The target was an antibiotic biosynthesis monooxygenase from Neisseriaceae: MVQSSEVFVTAQFRVRPGQEEAMRSLLNKLAEATRTEAGCLSYRYCQSTTEPLCLTSIEHWQDGTAEAAHWKTPHLQEALIALGGLMDGEAEVHRYRPFE

The starting design was an 85-residue minibinder: QLKLDELTPQQKKAFNSFLKSVKRFAEEDGSFSSALKNYSSIFKVVGFSDEEIKEIKKKGKKEYNKYKKKNKKKKKKKKKKKKKQ

Predicted starting complex, target first:
């Protein structure tokens, strides 16, 4: 059975108007640190092509254990605190398995 | 049961960042609900208990109302100056 243990994650959120460059800088640092984590297969932030203030992460984790460990890292927790001042609202997090 | 001197560094940072958000939203005529919404999940991630989160919300609402009253007084004063001109 190849029920992949892999987890794909999107975290969708909005940038407060005027905070775009601070957000870009923060997310680049976060993504760079996150890519060094054990079990992080890919991790990047993308901007909506129609709503410039709408962003999402697109994440690929080896398994749920790796994704859970991510939430405990200092670099994520520090980034989340900084995001509190830069986000307009909360992130919407969705988790997926391969549909193959 | 919020004990400020017993918070982890990340908890202190989250709490202070929240209070800054509360001030900003009160000054920009935003709602307390919106100020808290940015932080509702962050408090759990940095390890605040549900009881501690209730205390943080209470403290934040008190601060929000304080800054909202100050902002109203500033706006009334500014309007009076503009009408005299």
């Amino acid at each position: 059975m190849v029920q992949s243990s892999e987890v794909f994650v999107t975290a969708q959120f909005r940038v407060r108007p005027g905070q775009e460059e601070a957000m870009r800088s923060l997310l680049n640092k976060l993504a760079e640190a996150t890519r060094t984590e054990a079990g992080c297969l890919s991790y990047r932030y993308c901007q909506s092509t129609t709503e410039p203030l709408c962003l999402t992460s697109i994440e690929h984790w080896q398994d749920g254990t790796a994704e859970a460990a991510h939430w405990k890292t200092p670099h994520l927790q520090e980034a989340l605190i900084a995001l509190g001042g830069l986000m307009d609202g909360e992130a919407e997090v969705h988790r997926y398995r391969p549909f193959e | 049961q919020l004990k400020l001197d017993e918070l982890t560094p990340q908890q202190k940072k989250a709490f202070n960042s929240f209070l800054k958000s509360v001030k900003r939203f009160a000054e920009e005529d935003g709602s307390f609900s919106s100020a808290l919404k940015n932080y509702s999940s962050i408090f759990k991630v940095v390890g605040f208990s549900d009881e501690e989160i209730k205390e943080i919300k209470k403290k934040g609402k008190k601060e929000y109302n304080k800054y909202k009253k100050k902002n109203k007084k500033k706006k009334k004063k500014k309007k009076k100056k503009k009408k005299k001109q």

The site centred on a helical stretch of the target, where hydrophobic W71, L80 and I81 lay alongside Q77 and G84, bordered by loops carrying R16, M87, G89 and E90. From binder helix 1, Q10, K13 and A14 rested on target I81, and E28 formed a salt bridge with target R16. From helix 2, I42, V45 and V46 covered the hydrophobic patch, while N38 and S40 supplied hydrogen bonds. All structures and shifts in binding were computed, with none measured.

Each mutant was made from the parent, meaning the best design so far, and all changes were in the binder.

Once R24E was introduced in helix 1, the binder was predicted to be neither tighter nor weaker. R24 had sat near the like charge of target R16. Glutamate removed that pairing but found no lasting partner, although binder F25 now leaned on target R16. The parent stayed.

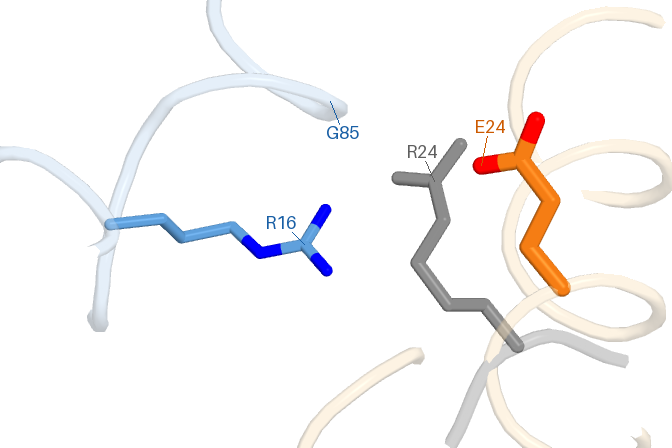
R24E is shown with target R16 and G85, with the old side chain gray, the new one orange and target residues blue. Throughout, dashed lines are the polar contacts of just the one model drawn; the description keeps to bonds found in a majority of the models.

Binding was next assessed for Q10I, in helix 1, and the mutant was predicted to bind more strongly than the parent. Glutamine had touched target Q77 and I81; isoleucine kept both and added target E78. A branched hydrocarbon probably suited the nonpolar surface of I81 better than an amide did. The change was kept, even though binder K13 left target I81 and binder N38 lost hydrogen bonds to the target backbone at G84 and M87.

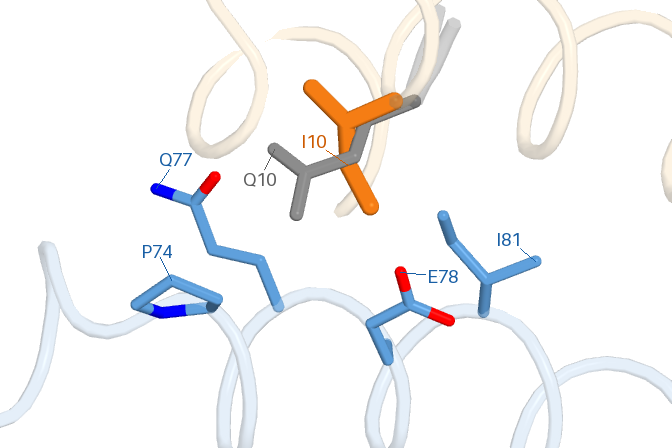
Q10I is shown with target P74, Q77, E78 and I81.

Given R24Y and E28K in helix 1 and V45T in helix 2, the binder was expected to bind worse. V45 had nestled against target W71, Q77 and L80, so threonine may have put a hydroxyl where a methyl was preferred. However, the mutant could not be placed reliably on the target, and no single change could be blamed. All were dropped.

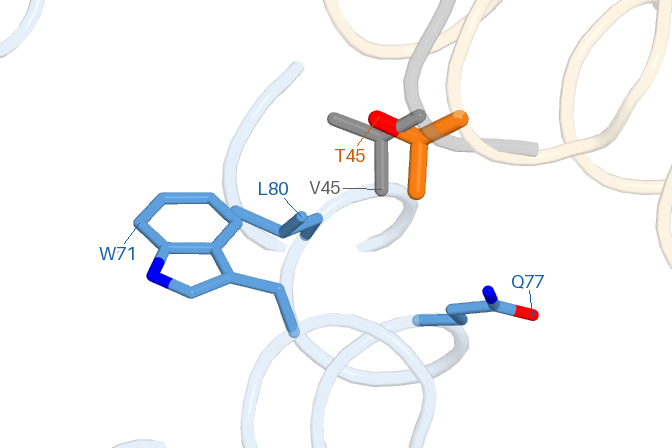
V45T is shown with target W71, Q77 and L80.

The R24D mutant, set against the parent, was modelled as an equivalent binder. Aspartate made no stable contact, but the like-charge pairing with target R16 disappeared, and binder E28 recovered its salt bridge to that residue, which had lapsed in the parent. The tidier charge pattern brought no evident gain, and R24 stayed.

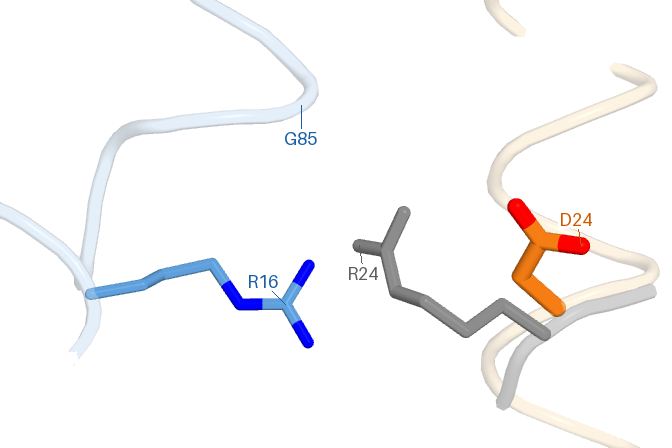
R24D is shown with target R16 and G85.

The V46Y mutant, in helix 2, was one to drop, with far worse predicted binding. In the parent, valine lay against target Q77; with tyrosine, no dependable binding arrangement emerged. The large ring probably could not fit where the helices met.

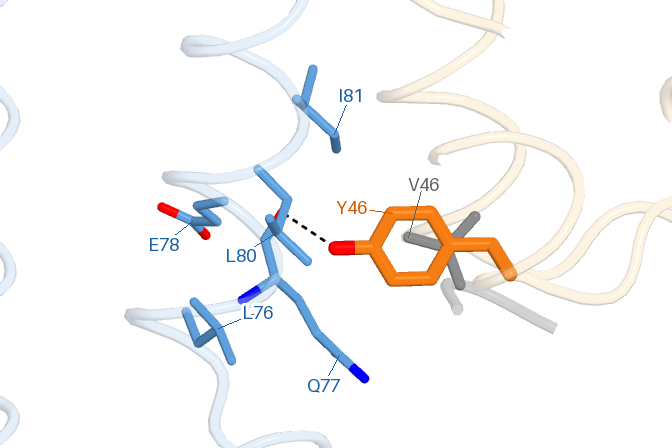
V46Y is shown with target Q77, L80, I81 and their neighbours.

Once A14V was introduced in helix 1, predicted binding became far weaker. Alanine's methyl had sat directly on target I81, and the mutant's position on the target was uncertain. The likely reason was too little room for a larger, branched side chain. Alanine was retained.

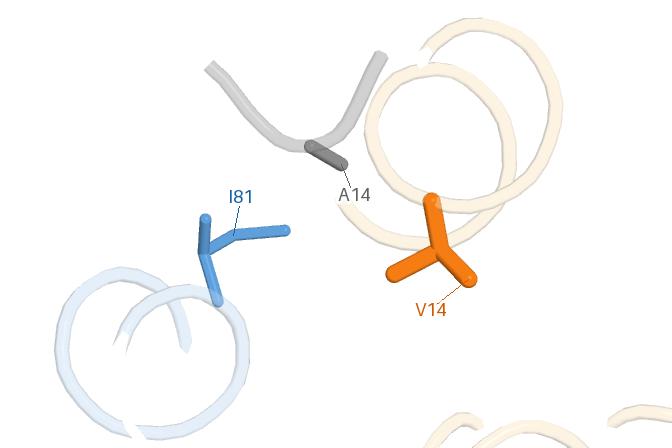
A14V is shown with target I81.

When K37F, in helix 2, was assessed, the mutant was computed to bind less strongly than the parent and was discarded. Lysine had lain along target G89 and E90, whereas phenylalanine left E90 and touched target G84, M87 and G89. A flexible, positive side chain probably suited this acidic loop better than a nonpolar ring.

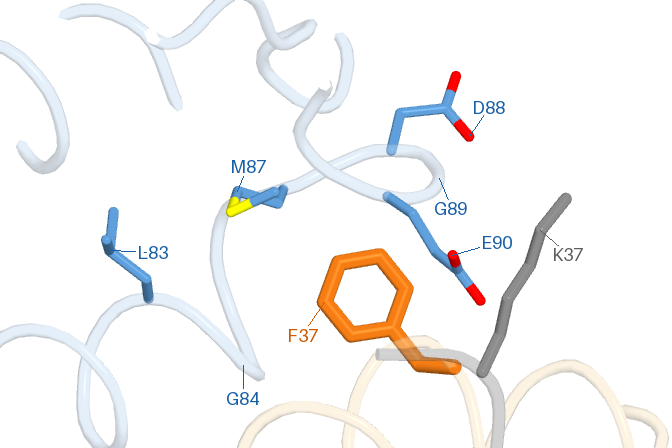
K37F is shown with target G84, M87, G89, E90 and their neighbours.

Given R24N, the binder was expected to bind no differently. Asparagine ended the close approach to target R16 without making a lasting contact of its own. Binder E28 regained its salt bridge with R16, and binder N38 its hydrogen bond to target G84, while binder K37 slipped off target G89. The parent was kept.

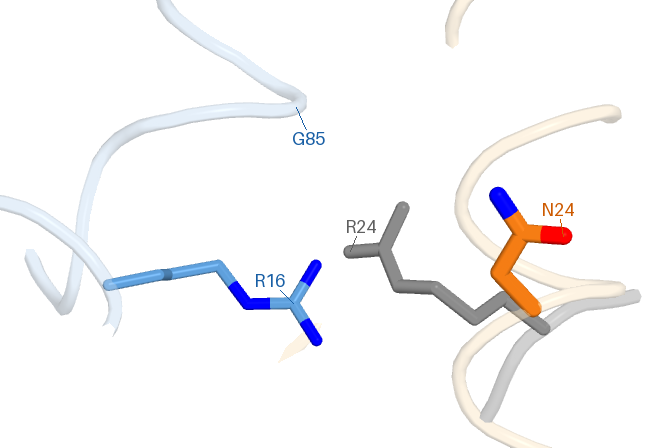
R24N is shown with target R16 and G85.

The S21N mutant, set against the parent, was predicted to be a stronger binder and replaced it. Serine at this helix 1 position had made no consistent contact, while asparagine just grazed target G84 and G85. Glycines leave the backbone accessible, which may have suited the longer amide, though so faint a contact explained little.

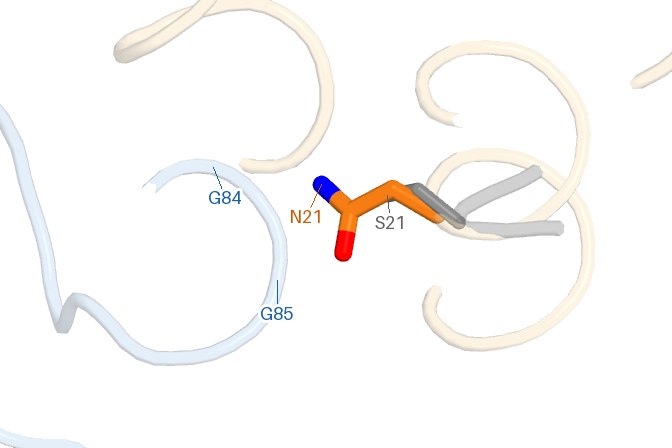
S21N is shown with target G84 and G85.

The mutant combining F25H, S40R and K59A, in helices 1, 2 and 3 respectively, was a keeper, predicted to bind better. None of these positions touched the target steadily before or after, so the contacts left the gain unexplained. The changes went forward together, with no way to credit any one.

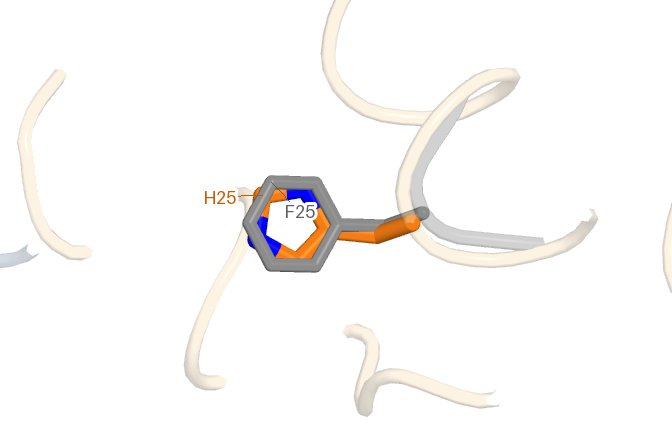
F25H is shown, with no target residue near enough to draw.

Once S17A and N21D in helix 1 and S31T in a loop were introduced, modelled binding was neither tighter nor weaker. A17 gave up serine's hydrogen bond to the backbone of target I81, while binder Y39 gained one there. D21 skimmed target G84 and G85 as asparagine had, and position 31 stayed out of contact. The set was not adopted.

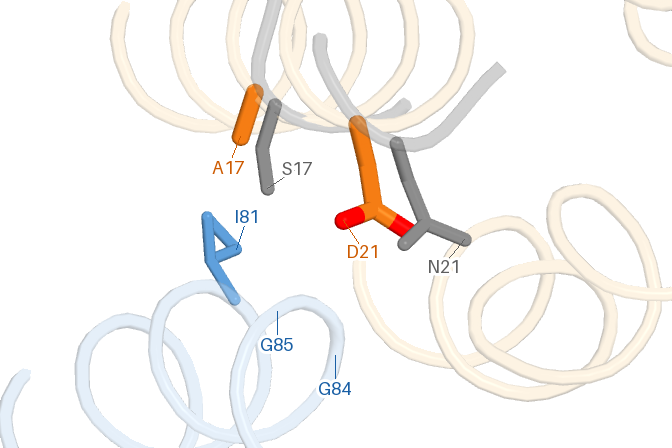
N21D and S17A are shown with target I81, G84 and G85.

Assessed next, the K68Y mutant was predicted to bind about as strongly as the parent. Neither side chain at this helix 3 position engaged the target, so the new ring presumably had nothing to act on. K68 stayed.

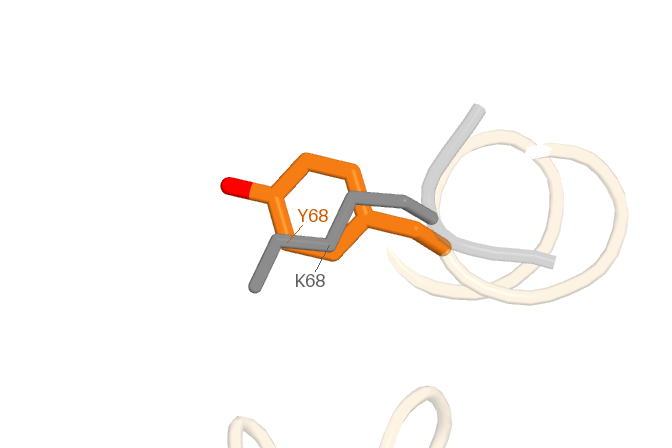
K68Y is shown, with no target residue near enough to draw.

Given the loop change D5E along with N21D and K37R, the binder was expected to bind much as before. Position 5 remained out of contact, and position 21 still brushed target G84 and G85. R37 preserved the positive charge and the contact with target E90, adding target G89, while binder S17 lost its hydrogen bond to target I81. None was carried forward.

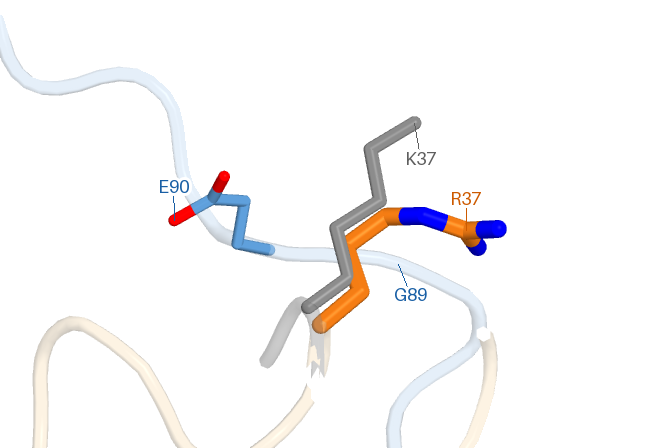
K37R is shown with target G89 and E90.

The A14L mutant, set against the parent, was computed to be a weaker binder and was rejected. Leucine still rested on target I81, but binder V45 lost its packing against target Q77. Together with A14V, this suggested that extra bulk at position 14 disturbed the fit between the helices.

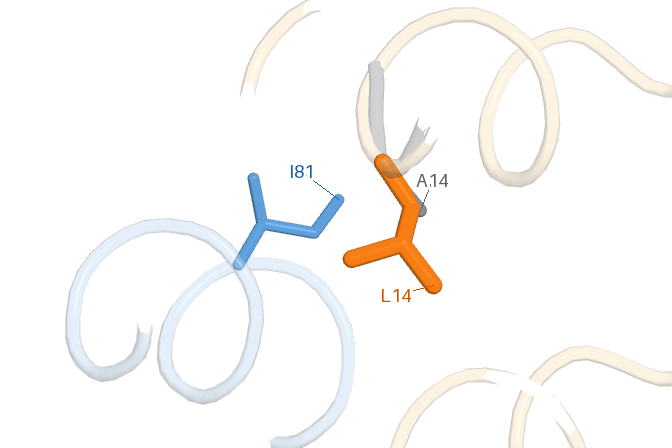
A14L is shown with target I81.

The S17A mutant, with no other changes, was a keeper, predicted to bind better. Alanine only brushed target I81, and binder Y39 again took over the hydrogen bond to that residue's backbone. Binder K13 and K37 regained target I81 and G89 respectively, although binder N38 lost its bond to target G84 and binder V45 left target L80. Removing the hydroxyl may have let the interface settle differently. In the earlier combination, N21D or S31T may have masked the benefit.

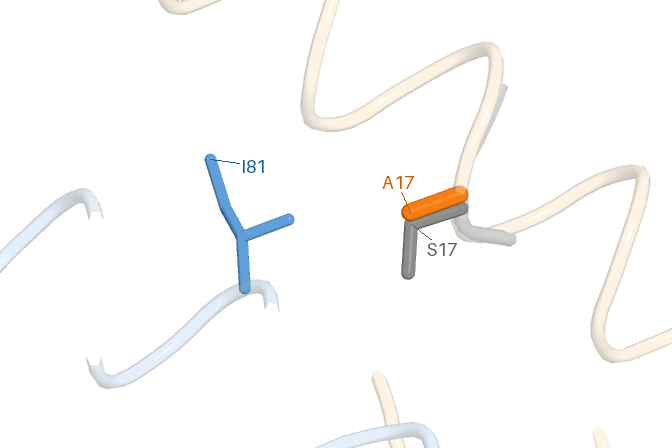
S17A is shown with target I81.

Once R24Q was introduced, predicted binding weakened. In this parent, R24 lay against target R16 despite their like charges, whereas glutamine scarcely reached it. Binder E28 recovered its salt bridge, but binder K13 lost target I81. Arginines can stack on one another, and losing that packing, absent from the parents of R24E, R24D and R24N, could explain the different result. R24 was retained.

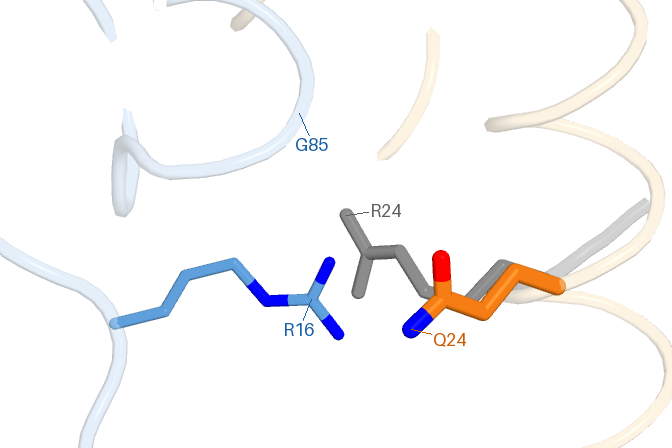
R24Q is shown with target R16 and G85.

When K13V in helix 1 was assessed together with K37S and N38Q in helix 2, the mutant was predicted to bind far less strongly than the parent. V13 kept target I81 but lost lysine's packing and salt bridge with target E78. S37 still touched target E90, without a positive charge, and no longer reached target G89. Q38 kept the hydrogen bond to the target backbone at M87 but lost that at G89. Any of these losses could have mattered, and the set was dropped.

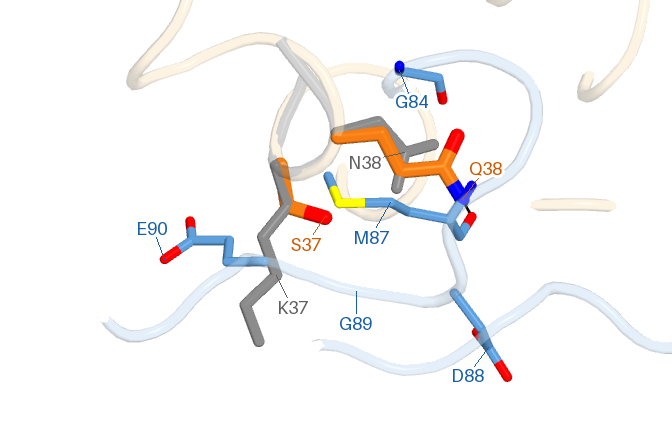
N38Q and K37S are shown with target G84, M87, D88, G89 and E90.

The best design overall carried Q10I, S17A, S21N, F25H, S40R and K59A. Its interface was modelled with confidence, and it was predicted to bind far better than the starting design: QLKLDELTPIQKKAFNAFLKNVKRHAEEDGSFSSALKNYRSIFKVVGFSDEEIKEIKKAGKKEYNKYKKKNKKKKKKKKKKKKKQ

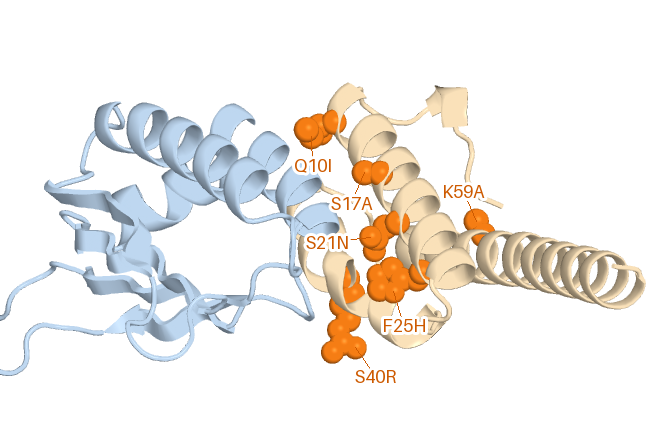
The whole final complex is shown, with the target pale blue, the binder pale orange and the side chains that differ from the start as orange spheres.

The predictions favored a binder that fitted closely around target I81 and Q77. On helix 1, that meant hydrophobic isoleucine at position 10 and small alanines at 14 and 17, with K13 also reaching target E78. On helix 2, I42, V45 and V46 together covered target W71, Q77 and L80 with aliphatic side chains.

Around the target's glycines, the favored design used polar groups: binder N38 and Y39 hydrogen-bonded to exposed backbone, and N21 sat at the edge. Positive side chains faced target E90, with binder K37 lying against it and R40 forming a salt bridge in the final model, though R40 was never tested alone.

The predictions argued against added bulk at binder positions 14 and 46 and against phenylalanine at 37. They also gave no reward for removing binder R24 merely because it sat beside another arginine.